# Reading a binder interface on Protein GrpE

The target is Protein GrpE from Bacillota.

Target sequence: MTKKNNDDSLNEPTSNSDQINITEESDIPISDNVEMENQDKNNELISQLNSKVDEYKFTAQRIQAEFENYRKRNEEIKNSIRNETTNDIIQEFLSVLDSINSALKIVQEGSAKEGINLIAKQLYSLLTKYEVEEINPENEEFNPLFHNALMQEENSSKAGTVVQVFQRGYKRKGKVIRCATVKVAV

Starting binder: MTLRELAEAIFNAKNEEELDEAEAMLEEMEEDVGSPSDGDDDDEAAELMLDFLKPMRNLIKIIRQIR

Here is the predicted structure of the unmutated complex.
Amino acid sequence: MTKKNNDDSLNEPTSNSDQINITEESDIPISDNVEMENQDKNNELISQLNSKVDEYKFTAQRIQAEFENYRKRNEEIKNSIRNETTNDIIQEFLSVLDSINSALKIVQEGSAKEGINLIAKQLYSLLTKYEVEEINPENEEFNPLFHNALMQEENSSKAGTVVQVFQRGYKRKGKVIRCATVKVAV
Amino acid sequence: MTLRELAEAIFNAKNEEELDEAEAMLEEMEEDVGSPSDGDDDDEAAELMLDFLKPMRNLIKIIRQIR
């Protein structure tokens, strides 16, 4: 804190209006009182500035925390979009596998069928590479989150279980890409 | 252009001209995927697409031999 003592030499004007110049000083408070009032005004200004600084520090800390939360949410969103895009492509891929398996049922035995079957095995290996898990729940408890019941069979001893799998399902990283299509006992 | 459309073009092809069209679709899909960047962005989806397209090219070759 710098007190401005602008008692310039013999001819120096007062810079602090403290000097107040002085004009009308005759009926005016003692010089000590004027300087104390200016001191009190300066201390009050310093206190106001320090409070403002503290306010800005608090605001800056909140902005920093909000930015870190934004970065975190943005990274989570980017990862979610990446996984969703990959799963969409895998769903298309499963449709192609269905077409290949259908073709295998009608192609004559021979080198062409063996070649198509090898291609199917290559595609199943790619599913494993990309962390796709098969849902093949024969003799397991029916679970509507993973299974789609296409048909029902009366069998009280097996009620609530999958008795036949018509089409296998697939999941990846905790998300179901395609439910298994099943027959359930009721 | 989707993988299902490519597979339909391959399996429904009736002659060499339609198989050539399916192969052109495959080549266009390979070009559209482009080069993955240096592994930082959506490279997994691009890599999966390229991994799938390789066996599909072999499938076209097999179907040409049947015809």
């Amino acid at each position: 804190m710098t007190k401005k003592n602008n008692d310039d030499s013999l001819n120096e004007p007062t810079s602090n209006s403290d000097q107040i110049n002085i004009t009308e000083e005759s009926d005016i408070p003692i010089s000590d009182n004027v300087e104390m009032e200016n001191q009190d005004k300066n201390n009050e200004l310093i206190s106001q500035l320090n409070s403002k600084v503290d306010e800005y520090k608090f605001t800056a800390q909140r902005i920093q925390a909000e930015f870190e939360n934004y970065r975190k949410r943005n990274e989570e969103i980017k990862n979610s979009i990446r996984n969703e895009t990959t799963n969409d492509i895998i769903q298309e891929f499963l449709s192609v596998l269905d077409s290949i398996n259908s073709a295998l049922k009608i192609v004559q035995e021979g080198s062409a069928k063996e070649g198509i079957n090898l291609i199917a095995k290559q595609l199943y290996s790619l599913l494993t590479k990309y962390e796709v898990e098969e849902i093949n729940p024969e003799n397991e408890e029916f679970n509507p989150l993973f299974h789609n019941a296409l048909m029902q069979e009366e069998n009280s001893s097996k009620a609530g279980t999958v008795v036949q799998v018509f089409q296998r399902g697939y999941k990846r990283k905790g998300k179901v890409i395609r439910c298994a299509t099943v027959k359930v006992a009721v | 252009m989707t993988l299902r459309e490519l597979a339909e073009a391959i399996f429904n092809a009736k002659n060499e001209e339609e198989l050539d069209e399916a192969e052109a679709m495959l080549e266009e899909m390979e070009e559209d995927v482009g080069s993955p960047s240096d592994g930082d962005d959506d490279d997994e989806a691009a890599e999966l697409m390229l991994d799938f397209l390789k066996p599909m090219r072999n499938l076209i070759k097999i179907i040409r031999q049947i015809r």

Every structure and every outcome described here is a model's prediction; nothing has been measured in a laboratory.

## Helix 1 and the first turns of helix 3

Step 1 combines F11E and M49L. In the starting design, the binder's Phe11, on helix 1, lies against Ser99, Ile100 and Ala103 of the target. Met49, on helix 3, rests on the target's Ile89. Does this pair make the binder–target association less stable?

Result: Yes, the association is predicted to become less stable, and the starting design remains the incumbent. Leu49 still meets Ile89, but Glu11 keeps only a faint touch on Ser99. A likely reason is that a charged side chain suits the apolar Ile100 and Ala103 poorly.

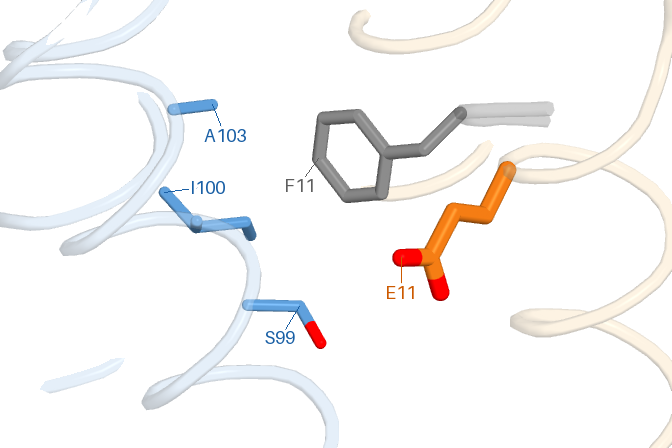
F11E in close-up, with the old side chain in gray, the new one in orange and the target's Ser99, Ile100 and Ala103 in blue. The close-ups each come from a single predicted structure, whose polar contacts are dashed; the text counts only contacts that most of the models share.

Step 2 combines L48K and I62M, both on helix 3. Leu48 nestles among the target's Ile89, Ile90 and Tyr130, and its backbone hydrogen-bonds to Tyr130. Ile62 covers Ala112, Gly115, Ile116 and Ile119. Claim: this variant is a better binder than the incumbent. Agree or disagree?

Result: Disagree; it is predicted to bind far worse, and the incumbent stays. The model finds no reliable placement for this complex, so no new contacts can be read. Lysine's charge among apolar neighbors probably hurts, though the pair doesn't separate it from I62M.

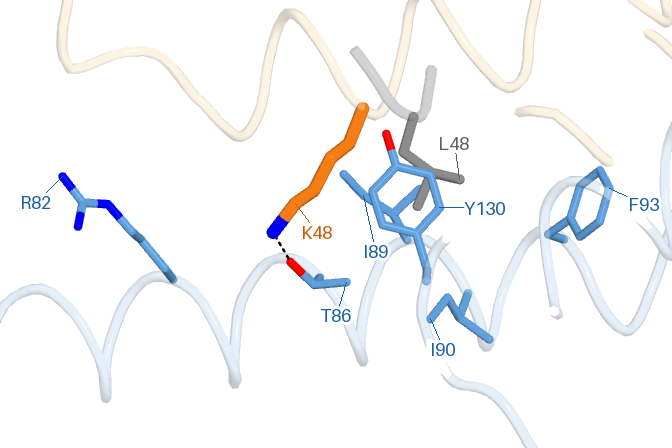
L48K in close-up, with the target's Arg82, Thr86, Ile89, Ile90, Phe93 and Tyr130.

## The acidic loop and the length of helix 3

Step 3 combines D42Y and L59K. Asp42, in the loop before helix 3, forms a salt bridge with the target's Arg82. Leu59, on helix 3, sits against Ile119. After both substitutions, how well does this binder bind?

Result: Probably much less well than before, so the incumbent is unchanged. The predicted complex is again too uncertain to give contacts. Tyr42 cannot supply the negative charge that pairs with Arg82, and Lys59 brings a charge to an apolar spot; either could contribute.

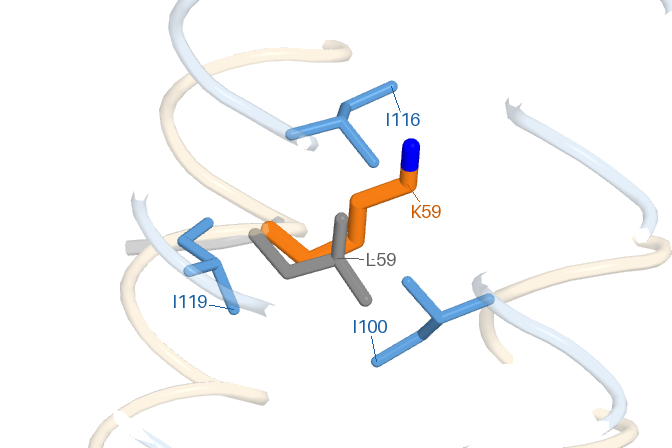
L59K in close-up, the variant laid onto the earlier design's pose, with the target's Ile100, Ile116 and Ile119.

Step 4 combines A45L and D51K on helix 3. Ala45 only grazes the target's Thr85, Thr86 and Ile89. Asp51 does more: it contacts Leu126, forms a salt bridge with Lys129 and hydrogen-bonds to Tyr130. Does this pair make the association less stable?

Result: Yes, much less stable by prediction, and the incumbent stays. No dependable pose emerges. The plainest inference is charge: Lys51 would face the target's Lys129, replacing attraction with repulsion. The larger Leu45 may matter too.

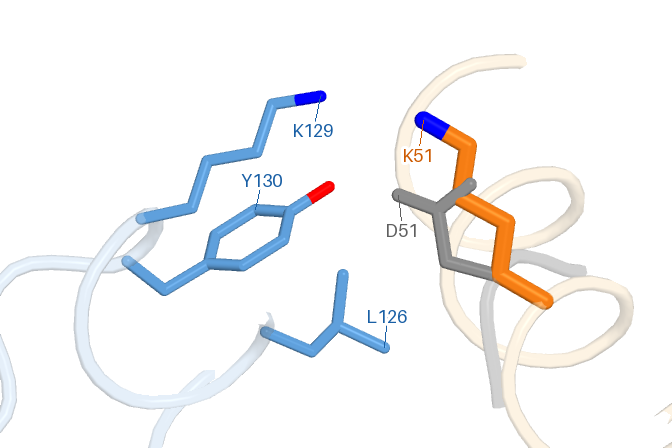
D51K in close-up, with the target's Leu126, Lys129 and Tyr130.

Step 5 combines E47I and L59P, also on helix 3. Glu47 forms a salt bridge with the target's Lys129, while Leu59 rests on Ile119. Claim: the variant is a better binder than the incumbent. Agree or disagree?

Result: Disagree; the prediction is far worse binding, and nothing is carried forward. The model cannot place the two partners with confidence. Proline commonly disrupts a helix when set within one, so Pro59 is a reasonable suspect, but E47I changes at the same time.

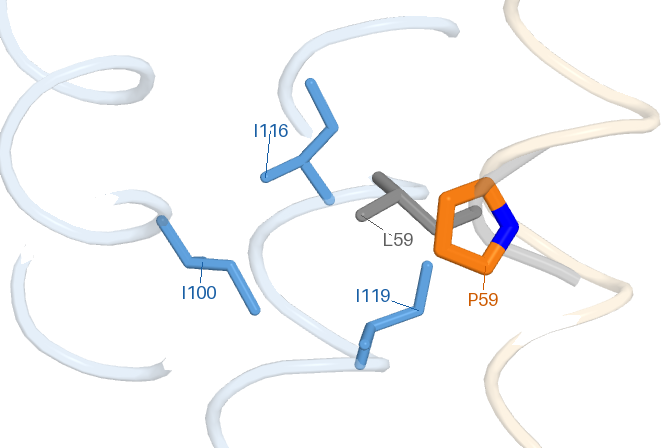
L59P in close-up, with the target's Ile100, Ile116 and Ile119.

Step 6 combines E44M and F52W. Glu44, at the start of helix 3, hydrogen-bonds to the target's Thr86, contacts Thr86 and Tyr130, and forms a salt bridge with Arg172. Phe52 fills a space between Phe93, Val96 and Leu123. After these substitutions, how well does this binder bind?

Result: Probably far less well than before; the incumbent holds. Met44 keeps only Tyr130. Trp52 meets Phe93, Leu97, Leu123, Leu126 and Leu127, and the binder's Leu48 gains Phe93. More contacts do not bring a better prediction here. Tryptophan's extra bulk may fit badly, but the contacts do not settle it.

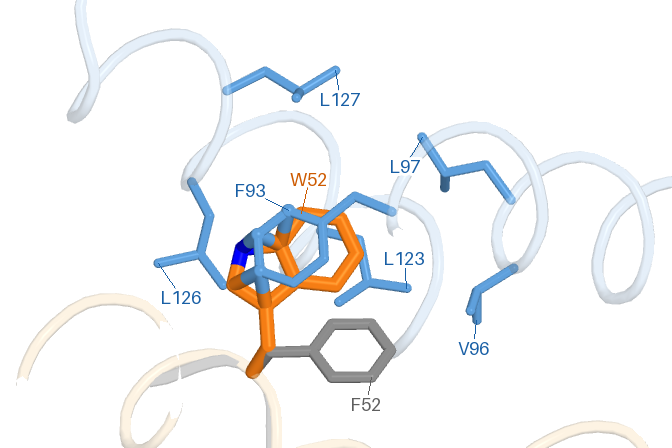
F52W in close-up, with the target's Phe93, Val96, Leu97, Leu123, Leu126 and Leu127.

## Helix 1 again, with positions 47, 55 and 59

Step 7 combines F11L and E47L. Phe11 still lies on the target's Ser99, Ile100 and Ala103, and Glu47 still pairs with Lys129. Does this pair make the association less stable?

Result: No, the association is predicted to become more stable. Both substitutions are carried forward in a new incumbent. Leu11 retains Ser99 and Ile100. Leu47 loses the salt bridge, but its backbone hydrogen-bonds to Tyr130. Elsewhere, the binder's Arg4 reaches Ser95, and Asp41 contacts Arg82 and hydrogen-bonds to it through its backbone. Leucine at 11 plausibly works because it stays apolar; the separate share of each substitution is unknown.

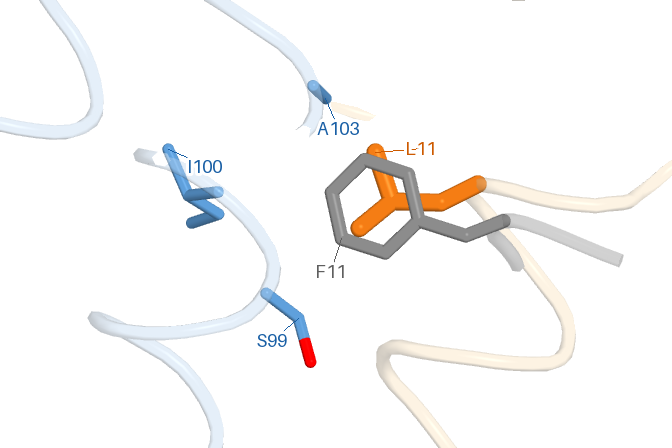
F11L in close-up, with the target's Ser99, Ile100 and Ala103.

Step 8 combines L3S and L59Y. Leu3, near the start of helix 1, contacts the target's Glu92 and hydrogen-bonds to it through its backbone. In this incumbent, Leu59 only brushes Ile116 and Ile119. Claim: the variant is a better binder than the incumbent. Agree or disagree?

Result: Disagree; it is predicted to bind worse, and the incumbent stays. Ser3 keeps both Glu92 contacts and adds Phe93, Tyr59 sits firmly on Ile119, and Met49 gains Phe93. However, the binder's Thr2, Arg4 and Leu11 lose their contacts with Glu92, Ser95 and Ser99 respectively. That loosening of helix 1 may explain the drop, without showing which substitution causes it.

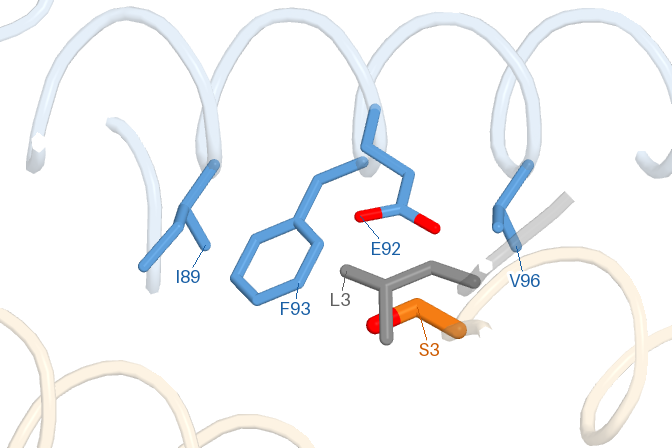
L3S in close-up, with the target's Ile89, Glu92, Phe93 and Val96.

Step 9 combines R4H and P55E. Arg4 leans on the target's Ser95 from helix 1, and Pro55 rests on Leu123 from helix 3. After both substitutions, how well does this binder bind?

Result: Probably about as well as before, so the incumbent is kept. His4 makes only light contact with Glu92, Ser95, Val96 and Ser99, and Thr2 loses Glu92. Glu55 holds Leu123 and adds Gln122. Gains at one end may offset losses at the other.

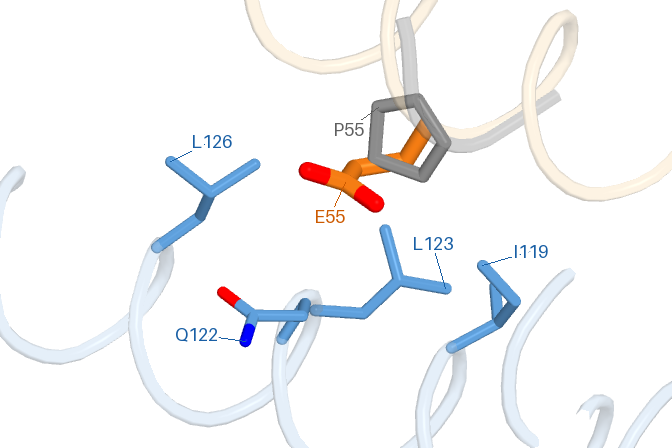
P55E in close-up, with the target's Ile119, Gln122, Leu123 and Leu126.

## The charged rim and the small residue on helix 1

Step 10 combines E44N and D51F. Glu44 engages the target's Thr86, Tyr130 and Arg172 as before, and Asp51 engages Leu126, Lys129 and Tyr130. Does this pair make the association less stable?

Result: Yes, much less stable by prediction; the incumbent is unchanged. The modelled complex is too unsure to show replacement contacts. Both substitutions remove a negative charge facing a basic target residue, which is a likely cost, but the pair cannot divide it.

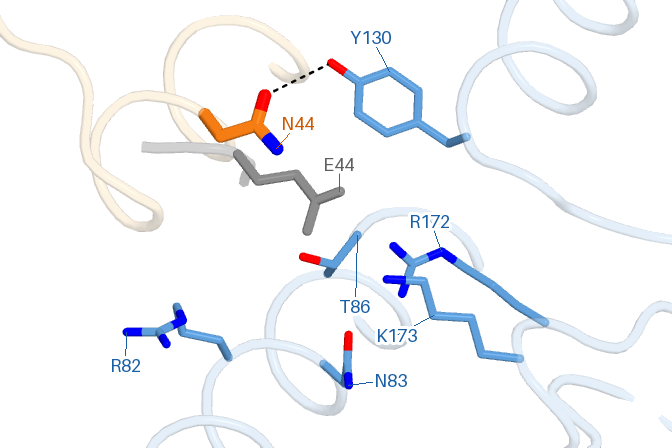
E44N in close-up, with the target's Arg82, Asn83, Thr86, Tyr130, Arg172 and Lys173.

Step 11 combines A7Y and A45S. Ala7, on helix 1, sits against the target's Val96. Ala45, on helix 3, makes only passing contact with Thr85, Thr86 and Ile89. Claim: the variant is a better binder than the incumbent. Agree or disagree?

Result: Disagree; binding is predicted to be far worse, and the incumbent stays. Tyr7 meets Val96 and Ile100, and Ser45 keeps the same faint contacts. Meanwhile the binder's Leu3 loses Glu92, Leu11 loses Ile100 and Asp41 loses Arg82. Tyrosine is much larger than alanine, so it may push helix 1 out of place.

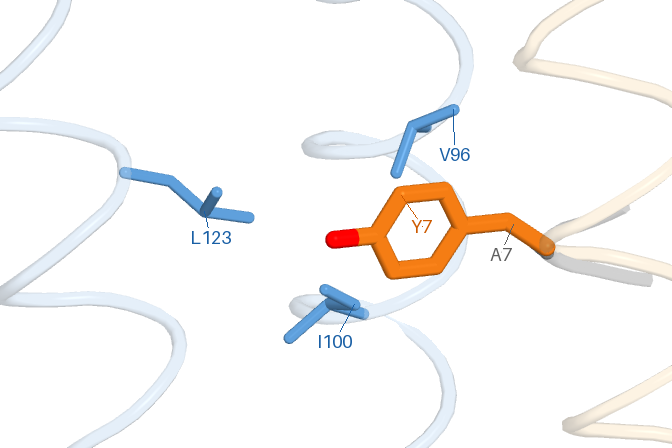
A7Y in close-up, with the target's Val96, Ile100 and Leu123.

Step 12 combines E44H and F52I. Glu44 still holds the target's Thr86, Tyr130 and Arg172, and Phe52 still contacts Phe93, Val96 and Leu123. After both substitutions, how well does this binder bind?

Result: Probably about as well as before, and the incumbent is kept. His44 turns to Arg82, and Ile52 keeps only Phe93. Leu59 gains Ile116, while the binder's Asp42, Leu48 and Met56 lose Arg82, Phe93 and Leu123 respectively. Isoleucine is at least still apolar, but the contacts do not explain why so many losses cost so little.

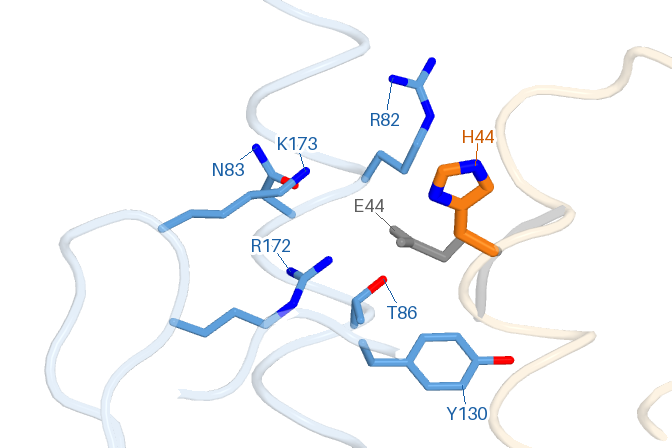
E44H in close-up, with the target's Arg82, Asn83, Thr86, Tyr130, Arg172 and Lys173.

Step 13 combines D32E and D41E. Asp32, on helix 2, has no steady contact with the target. Asp41, in the loop, contacts Arg82 and hydrogen-bonds to it through its backbone. Does this pair make the association less stable?

Result: No, stability is predicted to be about the same, and the incumbent remains. Glu32 still has no steady contact. Glu41 keeps both links to Arg82 and adds a salt bridge. Since both substitutions preserve charge, a small effect is unsurprising.

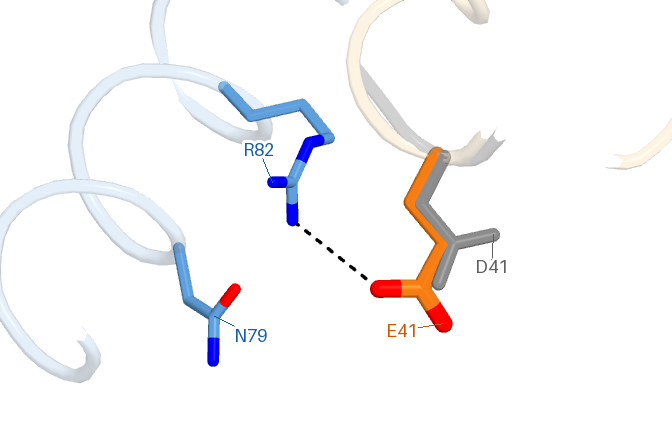
D41E in close-up, with the target's Asn79 and Arg82.

## The start of helix 1 and the middle of helix 3

Step 14 combines L3P and P55I. Leu3 contacts the target's Glu92 and hydrogen-bonds to it through its backbone; Pro55 rests on Leu123. Claim: the variant is a better binder than the incumbent. Agree or disagree?

Result: Agree, it is predicted to bind better, and both substitutions enter the new incumbent. Pro3 gives up the hydrogen bond but touches Glu92 and Phe93. Ile55 spans Gln122, Leu123 and Leu126. Leu48 gains Leu126 and Asn58 hydrogen-bonds to Gln122, while Thr2, Met49 and Met56 lose Glu92, Ile89 and Val96 respectively. Ile55's larger apolar surface probably helps, though the gain belongs to the pair.

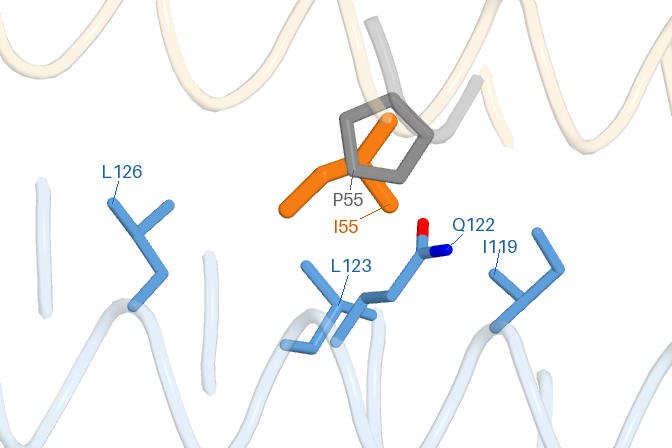
P55I in close-up, with the target's Ile119, Gln122, Leu123 and Leu126.

Step 15 combines F52H and L59V. Phe52 contacts the target's Phe93, Val96 and Leu123, and Leu59 sits on Ile119. After both substitutions, how well does this binder bind?

Result: Probably far less well than before, so the incumbent stands. His52 loses Leu123, while Val59 keeps Ile119. Arg4 gains a salt bridge with Glu92 and Leu47 a backbone hydrogen bond to Tyr130, but Glu8 and Leu11 both lose Ser99. Histidine is more polar than phenylalanine, which may suit this apolar pocket less.

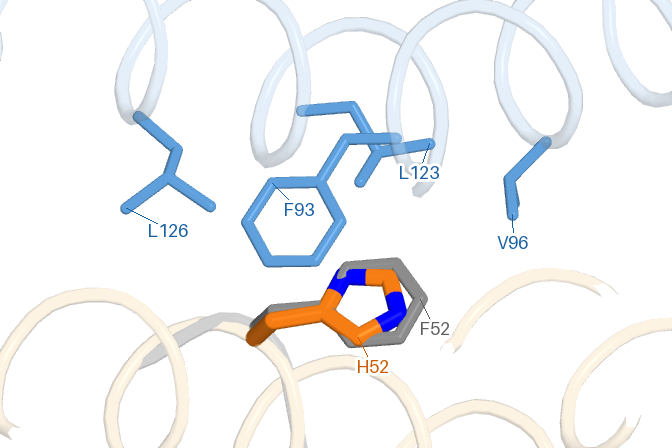
F52H in close-up, with the target's Phe93, Val96, Leu123 and Leu126.

The best design overall is therefore the incumbent from step 14, carrying F11L, E47L, L3P and P55I. It is predicted to bind better than the starting design.

Final binder: MTPRELAEAILNAKNEEELDEAEAMLEEMEEDVGSPSDGDDDDEAALLMLDFLKIMRNLIKIIRQIR

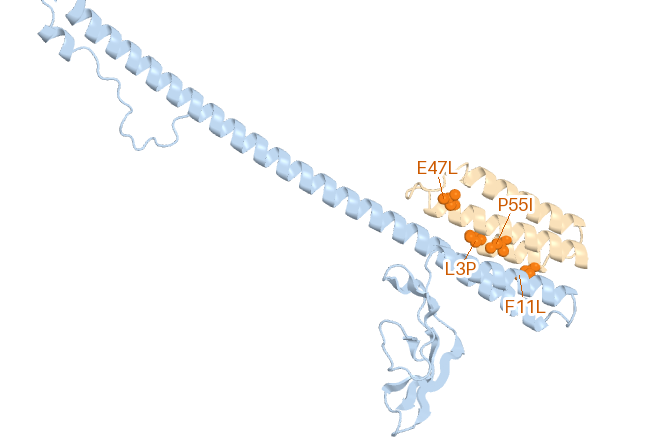
The whole final complex, with the target in pale blue, the binder in pale orange and the side chains that differ from the start as orange spheres.

## What this target wants from a binder

The predictions favor an apolar face on helix 3. Leu48, Phe52, Ile55, Leu59 and Ile62 cover a target surface running from Ile89 and Phe93 to Ile119, Leu123 and Leu126. Lysine at 48 or 59 appears only in variants that fare far worse. Position 52 tolerates isoleucine in one pair, while tryptophan and histidine each appear in poor ones. Every substitution tried at 59 sits in a variant that loses ground, so leucine is the safer choice there.

Helix 1 favors a modest apolar residue at 11, where leucine is in a winning pair and glutamate in a losing one, and a small residue at 7. Proline at 3 is acceptable alongside Ile55.

Around the rim, acidic residues suit the target's Arg82 and Lys129. Asp51 looks most worth keeping, since both variants that replace it do far worse, although each also changes another residue. Glu44 is less clear: histidine is tolerated in one pair, but methionine and asparagine are in poor ones. Glu47 can give way to leucine despite losing a salt bridge.

What to avoid, on this evidence, is charge in the apolar groove, proline at 59 and great bulk at 7. A longer list of contacts is not by itself a reason to expect tighter binding.